# A nanobody against a UspA domain-containing protein

The target was a UspA domain-containing protein from Actinomycetes, a relative of the bacterial universal stress proteins. The sequence used may represent a single domain of it.

Target sequence: MSEHDEVPTEQVSGGLVVGHDGSQASGRAVTWAAGLAARLQVTLHVLRAWSLTNAPKPAGMAPGYVPPRADFEEAVREALFADLARLDLPPTCTVRLHVAHGQSSSRLLELAQGAEMLVVGSRGAGGFHGLGFGSTADQVVRYSPCPVVVVPTEKR

The site combined one face of a helix, a neighboring β-strand and the loops around them. The binder was a nanobody (VHH) of 125 residues, numbered here sequentially rather than by an antibody scheme.

Starting binder: QVQLVESGGGLVQPGGSLRLSCAASGFTFSKYYMNWVRQPPGKGLEWVSDINPDGSDTTYADSVEGRFTIIRDNDKKMVYLQMTSLKTEDTAVYYCARGLRVWYYGGSRHILEYEGQGTQVTVSS

On the target, the helix carried R77, E78, F81 and A85. A loop containing L89, P90, P91 and T92 led from it to the strand residues V95, R96 and L97, and V7 lay nearby in the N-terminal segment.

Every structure and outcome below reflects how a prediction model saw the interface, and none was measured in a laboratory. Each step made one mutation in the incumbent, the best design up to that point, and compared the two. The first incumbent was the starting binder, which could not be placed on the target with confidence.

## The binder's CDR1 and the start of CDR3

Step 1 made Y32R in CDR1, a mutation computed to be unfavorable. It exchanged an aromatic ring for a long, positively charged side chain. Neither version of the binder had a reliable position on the target, so contacts could not explain the difference. The starting design remained the incumbent.

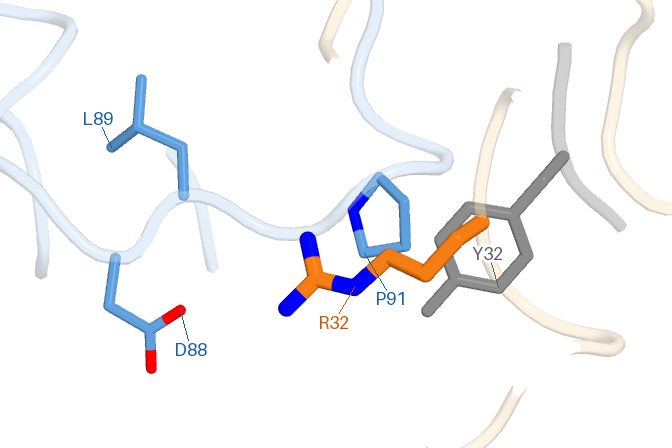
Binder mutation Y32R is shown with the old side chain in gray, the new one in orange, and target D88, L89 and P91 in blue. In every panel, a dashed line is a polar contact in that particular model; the description keeps to bonds found in a majority of the models.

In step 2, L100K near the start of CDR3 was computed to be favorable. With leucine the binder's placement had been uncertain, whereas with lysine it took up a defined pose in which K100 hydrogen-bonded to the backbone of target L89 and P90. Proline-rich loops often leave carbonyl oxygens without a partner, and lysine can donate hydrogen bonds to them while leucine cannot. This probably helped to locate CDR3 on the target. L100K was carried forward.

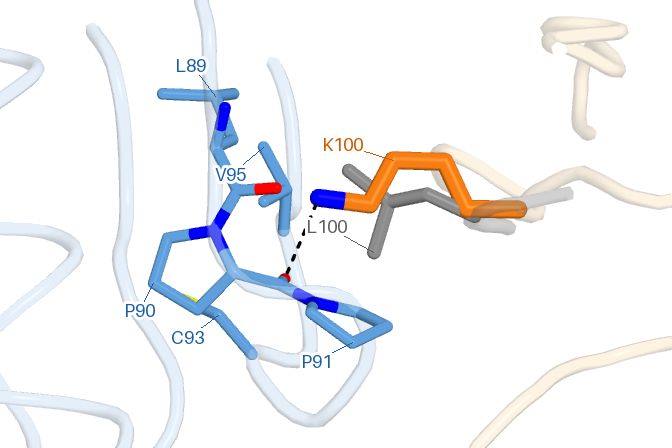
Binder mutation L100K appears with target L89, P90, P91, C93 and V95.

## The middle and far side of CDR3

R109K, in step 3, was computed to be strongly unfavorable. In the incumbent, binder R109 formed a salt bridge with target E78 and lay against F81 on the same helix. With lysine, the binder could no longer be placed reliably. Since the positive charge was preserved, shape was the likely issue: arginine's flat guanidinium group can pair with a carboxylate while resting on an aromatic ring, a combination that lysine reproduces poorly.

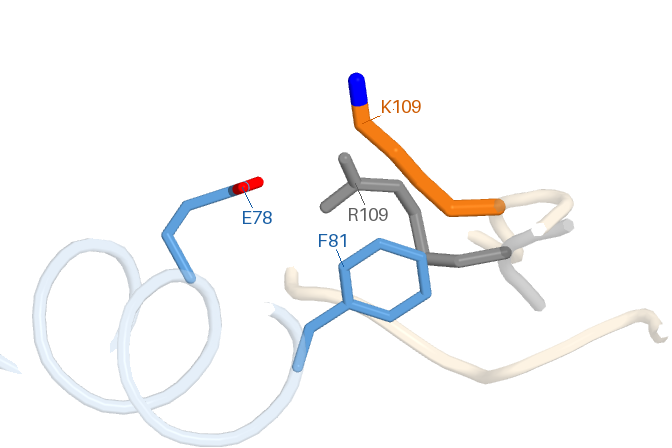
The R109K variant is laid onto the earlier design's pose, beside target E78 and F81.

Step 4 tested the adjacent position with H110V, and the computed effect was unfavorable. Binder H110 had only grazed target F81, yet the valine variant lacked a dependable pose. So slight a contact did not explain the result, although a β-branched residue may have altered the conformation of the loop.

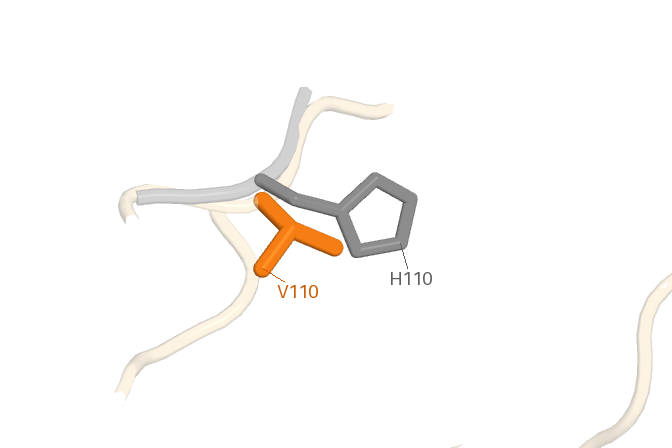
Binder mutation H110V is shown with no target residue near enough to draw.

At the same position, H110F was computed in step 5 to be strongly unfavorable. A phenyl ring might have been expected to build on histidine's marginal contact with target F81, but the placement of the whole binder became uncertain instead. Together with valine, it suggested that hydrophobic side chains did not suit this position. The incumbent kept H110.

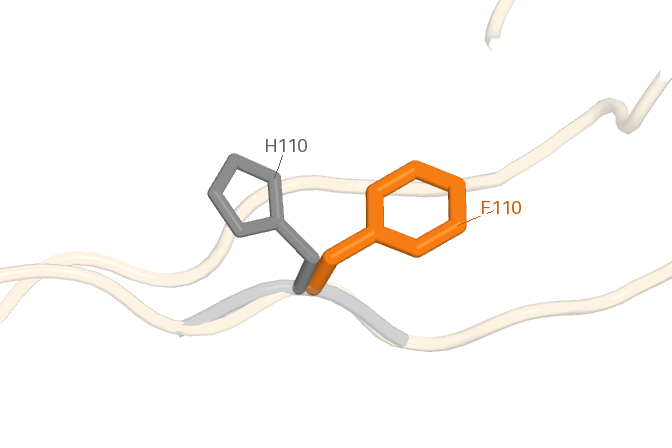
Binder mutation H110F appears alone, the target being out of drawing range.

Step 6 introduced Y105V, with a strongly unfavorable computed result. Binder Y105 had rested against V7 in the target's N-terminal segment, and without it no clear pose emerged. Valine is nonpolar but much shorter than tyrosine, so it probably lacked the reach and breadth to cover the same surface.

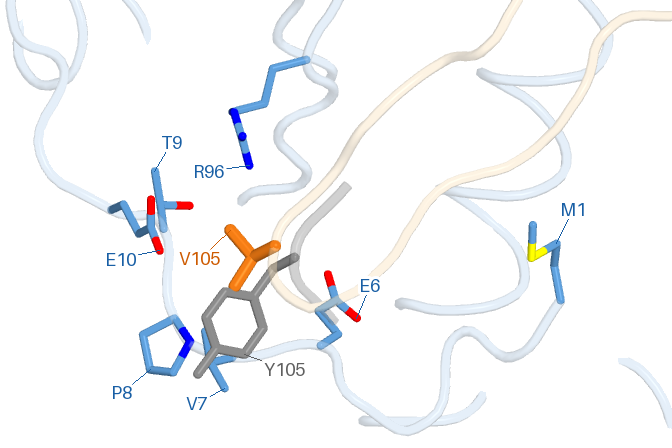
Binder mutation Y105V is drawn among target residues including V7, P8, E10 and R96.

## Beside the target's proline loop and helix

In step 7, the CDR1 charge reversal K31D was computed to be favorable. Binder K31 had contacted target T92, while D31 lay against both P91 and T92. Neither formed a salt bridge, so direct charge pairing did not account for the gain. The short, polar aspartate may simply have fitted more closely beside the loop. K31D joined L100K in the incumbent.

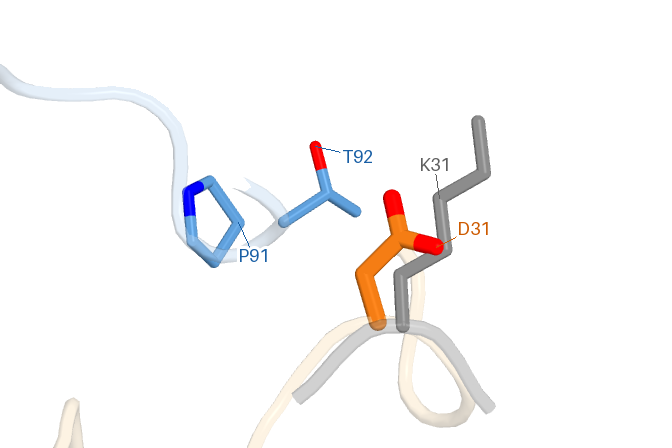
Binder mutation K31D is shown next to target P91 and T92.

For R109Q, in step 8, the computed outcome was strongly unfavorable. The incumbent's R109 again bridged to target E78 and leaned on F81, whereas the glutamine variant had no trustworthy placement. Glutamine offers a planar, hydrogen-bonding end without a charge, and lysine had offered the charge without the plane. The two results implied that this part of the helix called for both.

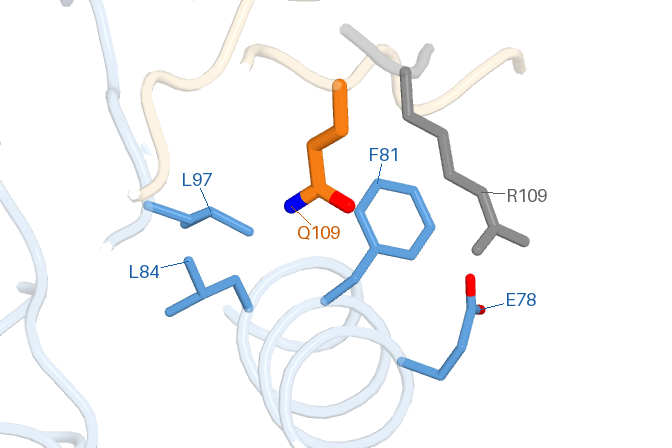
The R109Q variant is superimposed on the earlier design's pose, with target E78, F81, L84 and L97.

Step 9 made H110R, which was computed to be favorable. Like histidine, arginine only brushed target F81, so the contacts left the gain unexplained. One reading consistent with valine and phenylalanine as well is that this position was largely exposed to solvent and preferred a polar side chain. The incumbent became K31D+L100K+H110R.

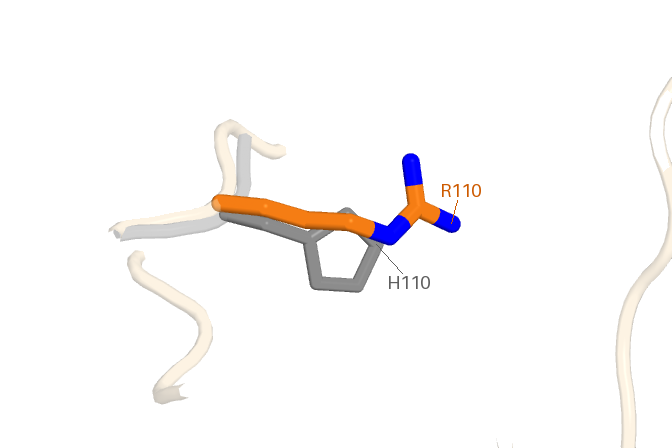
Binder mutation H110R is shown without target residues, none being close enough to include.

## Aromatic residues facing the strand, loop and helix

W103E, in step 10, was computed to be unfavorable. Binder W103 formed main-chain hydrogen bonds with the backbone of target V95 and L97 and lay against R96. Glutamate preserved these contacts and added a salt bridge to R96, but still ranked lower. An exposed ion pair often gains little once the cost of shedding water is paid, and tryptophan's broad ring probably covered the arginine better. The incumbent retained W103.

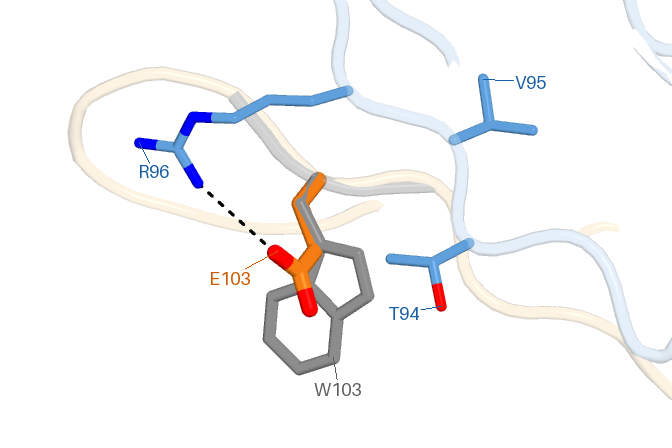
Binder mutation W103E appears alongside target T94, V95 and R96.

Step 11 removed a hydroxyl group through Y32F, and the change was computed to be unfavorable. Both rings sat against target P91, a common pairing of aromatic residues with proline. The contacts therefore did not reveal why tyrosine was preferred. Its hydroxyl may have interacted with water or with the binder itself.

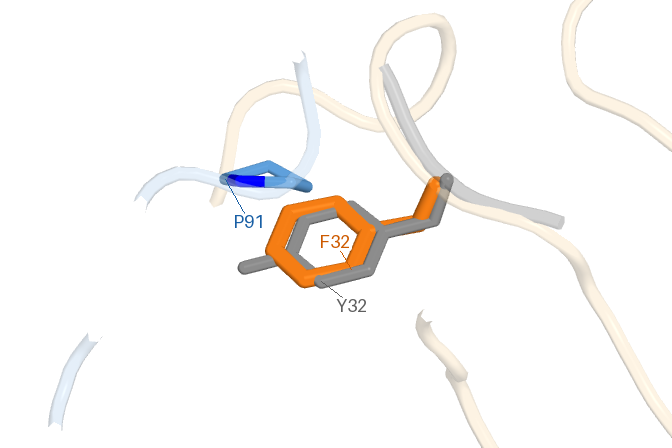
Binder mutation Y32F is drawn with target P91.

In step 12, the same substitution in CDR3, Y104F, was computed to be about neutral. Either ring lay against target R77, which suggested that the ring made the contact and the hydroxyl was dispensable here. The cost of a conservative mutation thus depended on its surroundings. With no clear gain, the incumbent kept Y104.

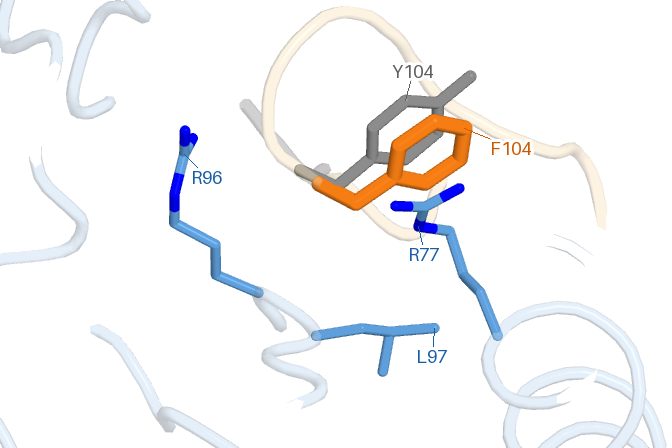
Binder mutation Y104F is shown with target R77, R96 and L97.

Step 13, W103T, gave a strongly unfavorable computed outcome. Tryptophan's backbone pairing with target V95 and L97 and its contact with R96 gave way to an uncertain placement. Threonine is common in β-strands, but that tendency was evidently not enough. The order of tryptophan, then glutamate, then threonine suggested that the backbone pairing depended on a side chain long enough to lie along R96.

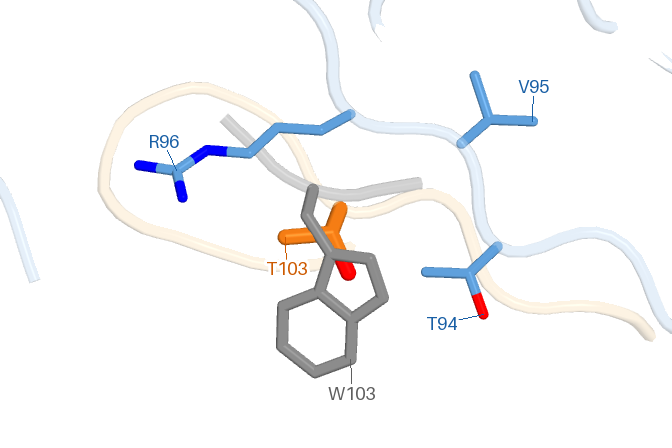
Binder mutation W103T is drawn beside target T94, V95 and R96.

## Around target P91

In step 14, K100H was computed to be strongly unfavorable. In this incumbent, binder K100 donated a hydrogen bond to the backbone of target L89 and rested on P91. Histidine made only glancing contact with either, and binder D31 also lost its contact with P91. Like leucine, histidine lacks a long chain ending in a charged donor. The effect on D31 suggested that lysine also helped hold CDR1 against the target loop.

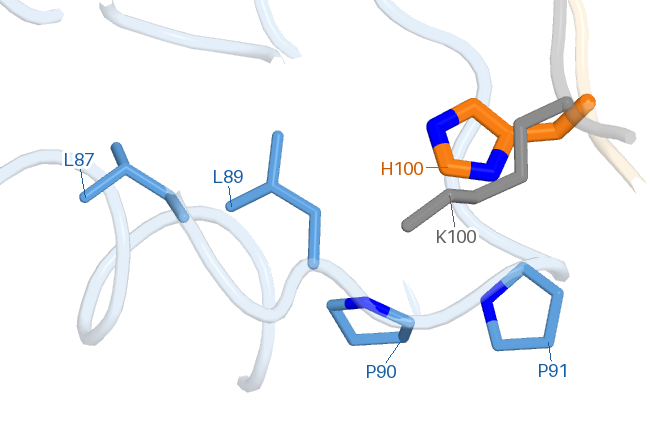
Binder mutation K100H appears with target L87, L89, P90 and P91.

The computed effect of Y32D, in step 15, was unfavorable. Where tyrosine had lain against target P91, aspartate made no consistent contact, and the binder adopted a different pose. A small, charged group was presumably a poor substitute for a ring face against proline, even though aspartate had suited the neighboring binder position.

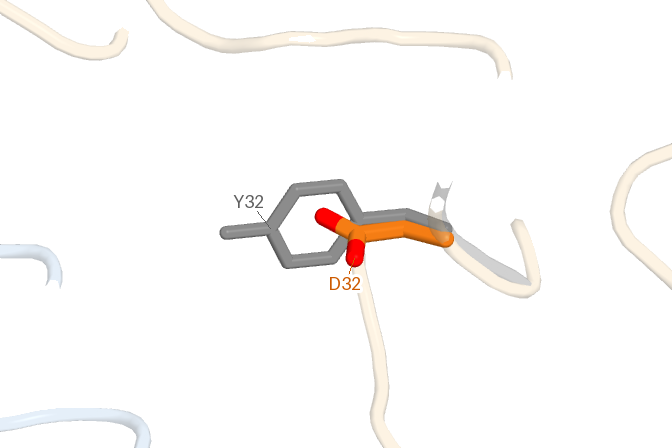
Mutation Y32D is shown with the old binder laid onto the new pose and no target residue within drawing range.

Step 16 tried Y32L, which was computed to be strongly unfavorable. The tyrosine that had met target P91 was gone, and the binder's position became unreliable. Hydrophobicity alone therefore seemed insufficient. Arginine, phenylalanine, aspartate and leucine had each ranked below tyrosine, pointing to a preference for a flat ring with a polar tip.

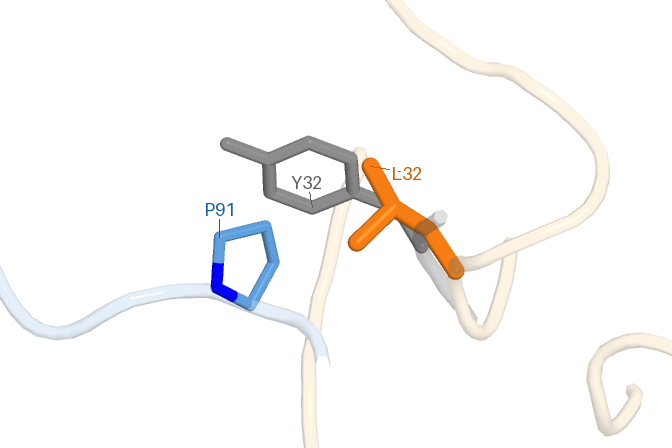
Binder mutation Y32L is shown beside target P91.

D31L, in step 17, was computed to be unfavorable. Leucine touched target P91 and T92 just as aspartate had, so the contacts did not distinguish them. Since aspartate outranked both lysine and leucine, its small size or negative charge may have mattered. The incumbent was unchanged.

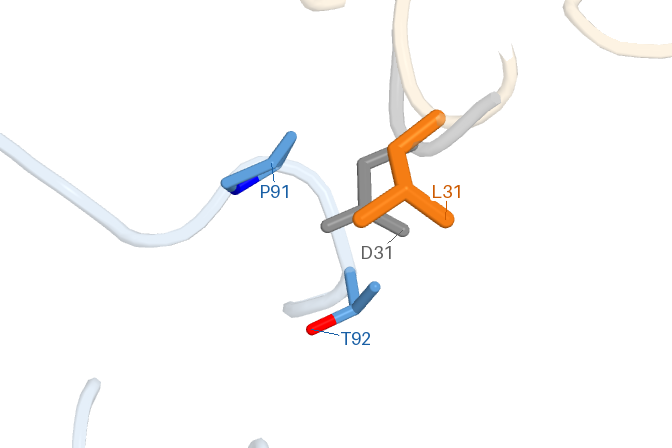
Binder mutation D31L appears with target P91 and T92.

## The interface as a whole

The best design was K31D+L100K+H110R. It ranked far above the starting binder, and its interface was predicted with moderate confidence.

Final binder: QVQLVESGGGLVQPGGSLRLSCAASGFTFSDYYMNWVRQPPGKGLEWVSDINPDGSDTTYADSVEGRFTIIRDNDKKMVYLQMTSLKTEDTAVYYCARGKRVWYYGGSRRILEYEGQGTQVTVSS

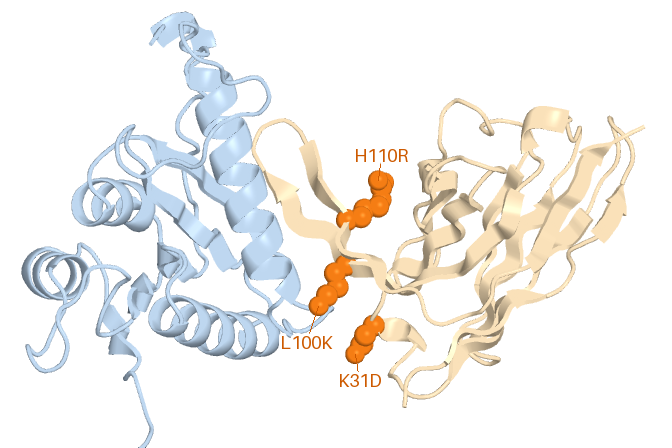
The final complex is shown with the target in pale blue, the binder in pale orange, and the side chains that differ from the start as orange spheres.

The predictions favored a binder that engaged the target's loop, strand and helix together. At the proline loop, they preferred lysine at binder position 100 to reach the backbone of target L89, tyrosine at 32 to cover P91, and aspartate at 31 beside P91 and T92. Along the strand, they favored the large ring of binder W103 over target R96, with its main chain paired to V95 and L97. Next to it, binder position 104 accepted either tyrosine or phenylalanine against target R77, and 105 preferred tyrosine to valine against target V7.

At the helix, the predictions called for arginine at binder position 109 to meet target E78 and F81, and preferred arginine at 110 despite its minimal contact. Binder V102 supplied nonpolar contact with target V95 and L97, as binder I111 did with target F81 and A85, although neither position was varied.

The changes to avoid, by these predictions, were shorter side chains at binder positions 100, 103 and 105, hydrophobic ones at 31 and 110, and even conservative replacements of Y32 or R109.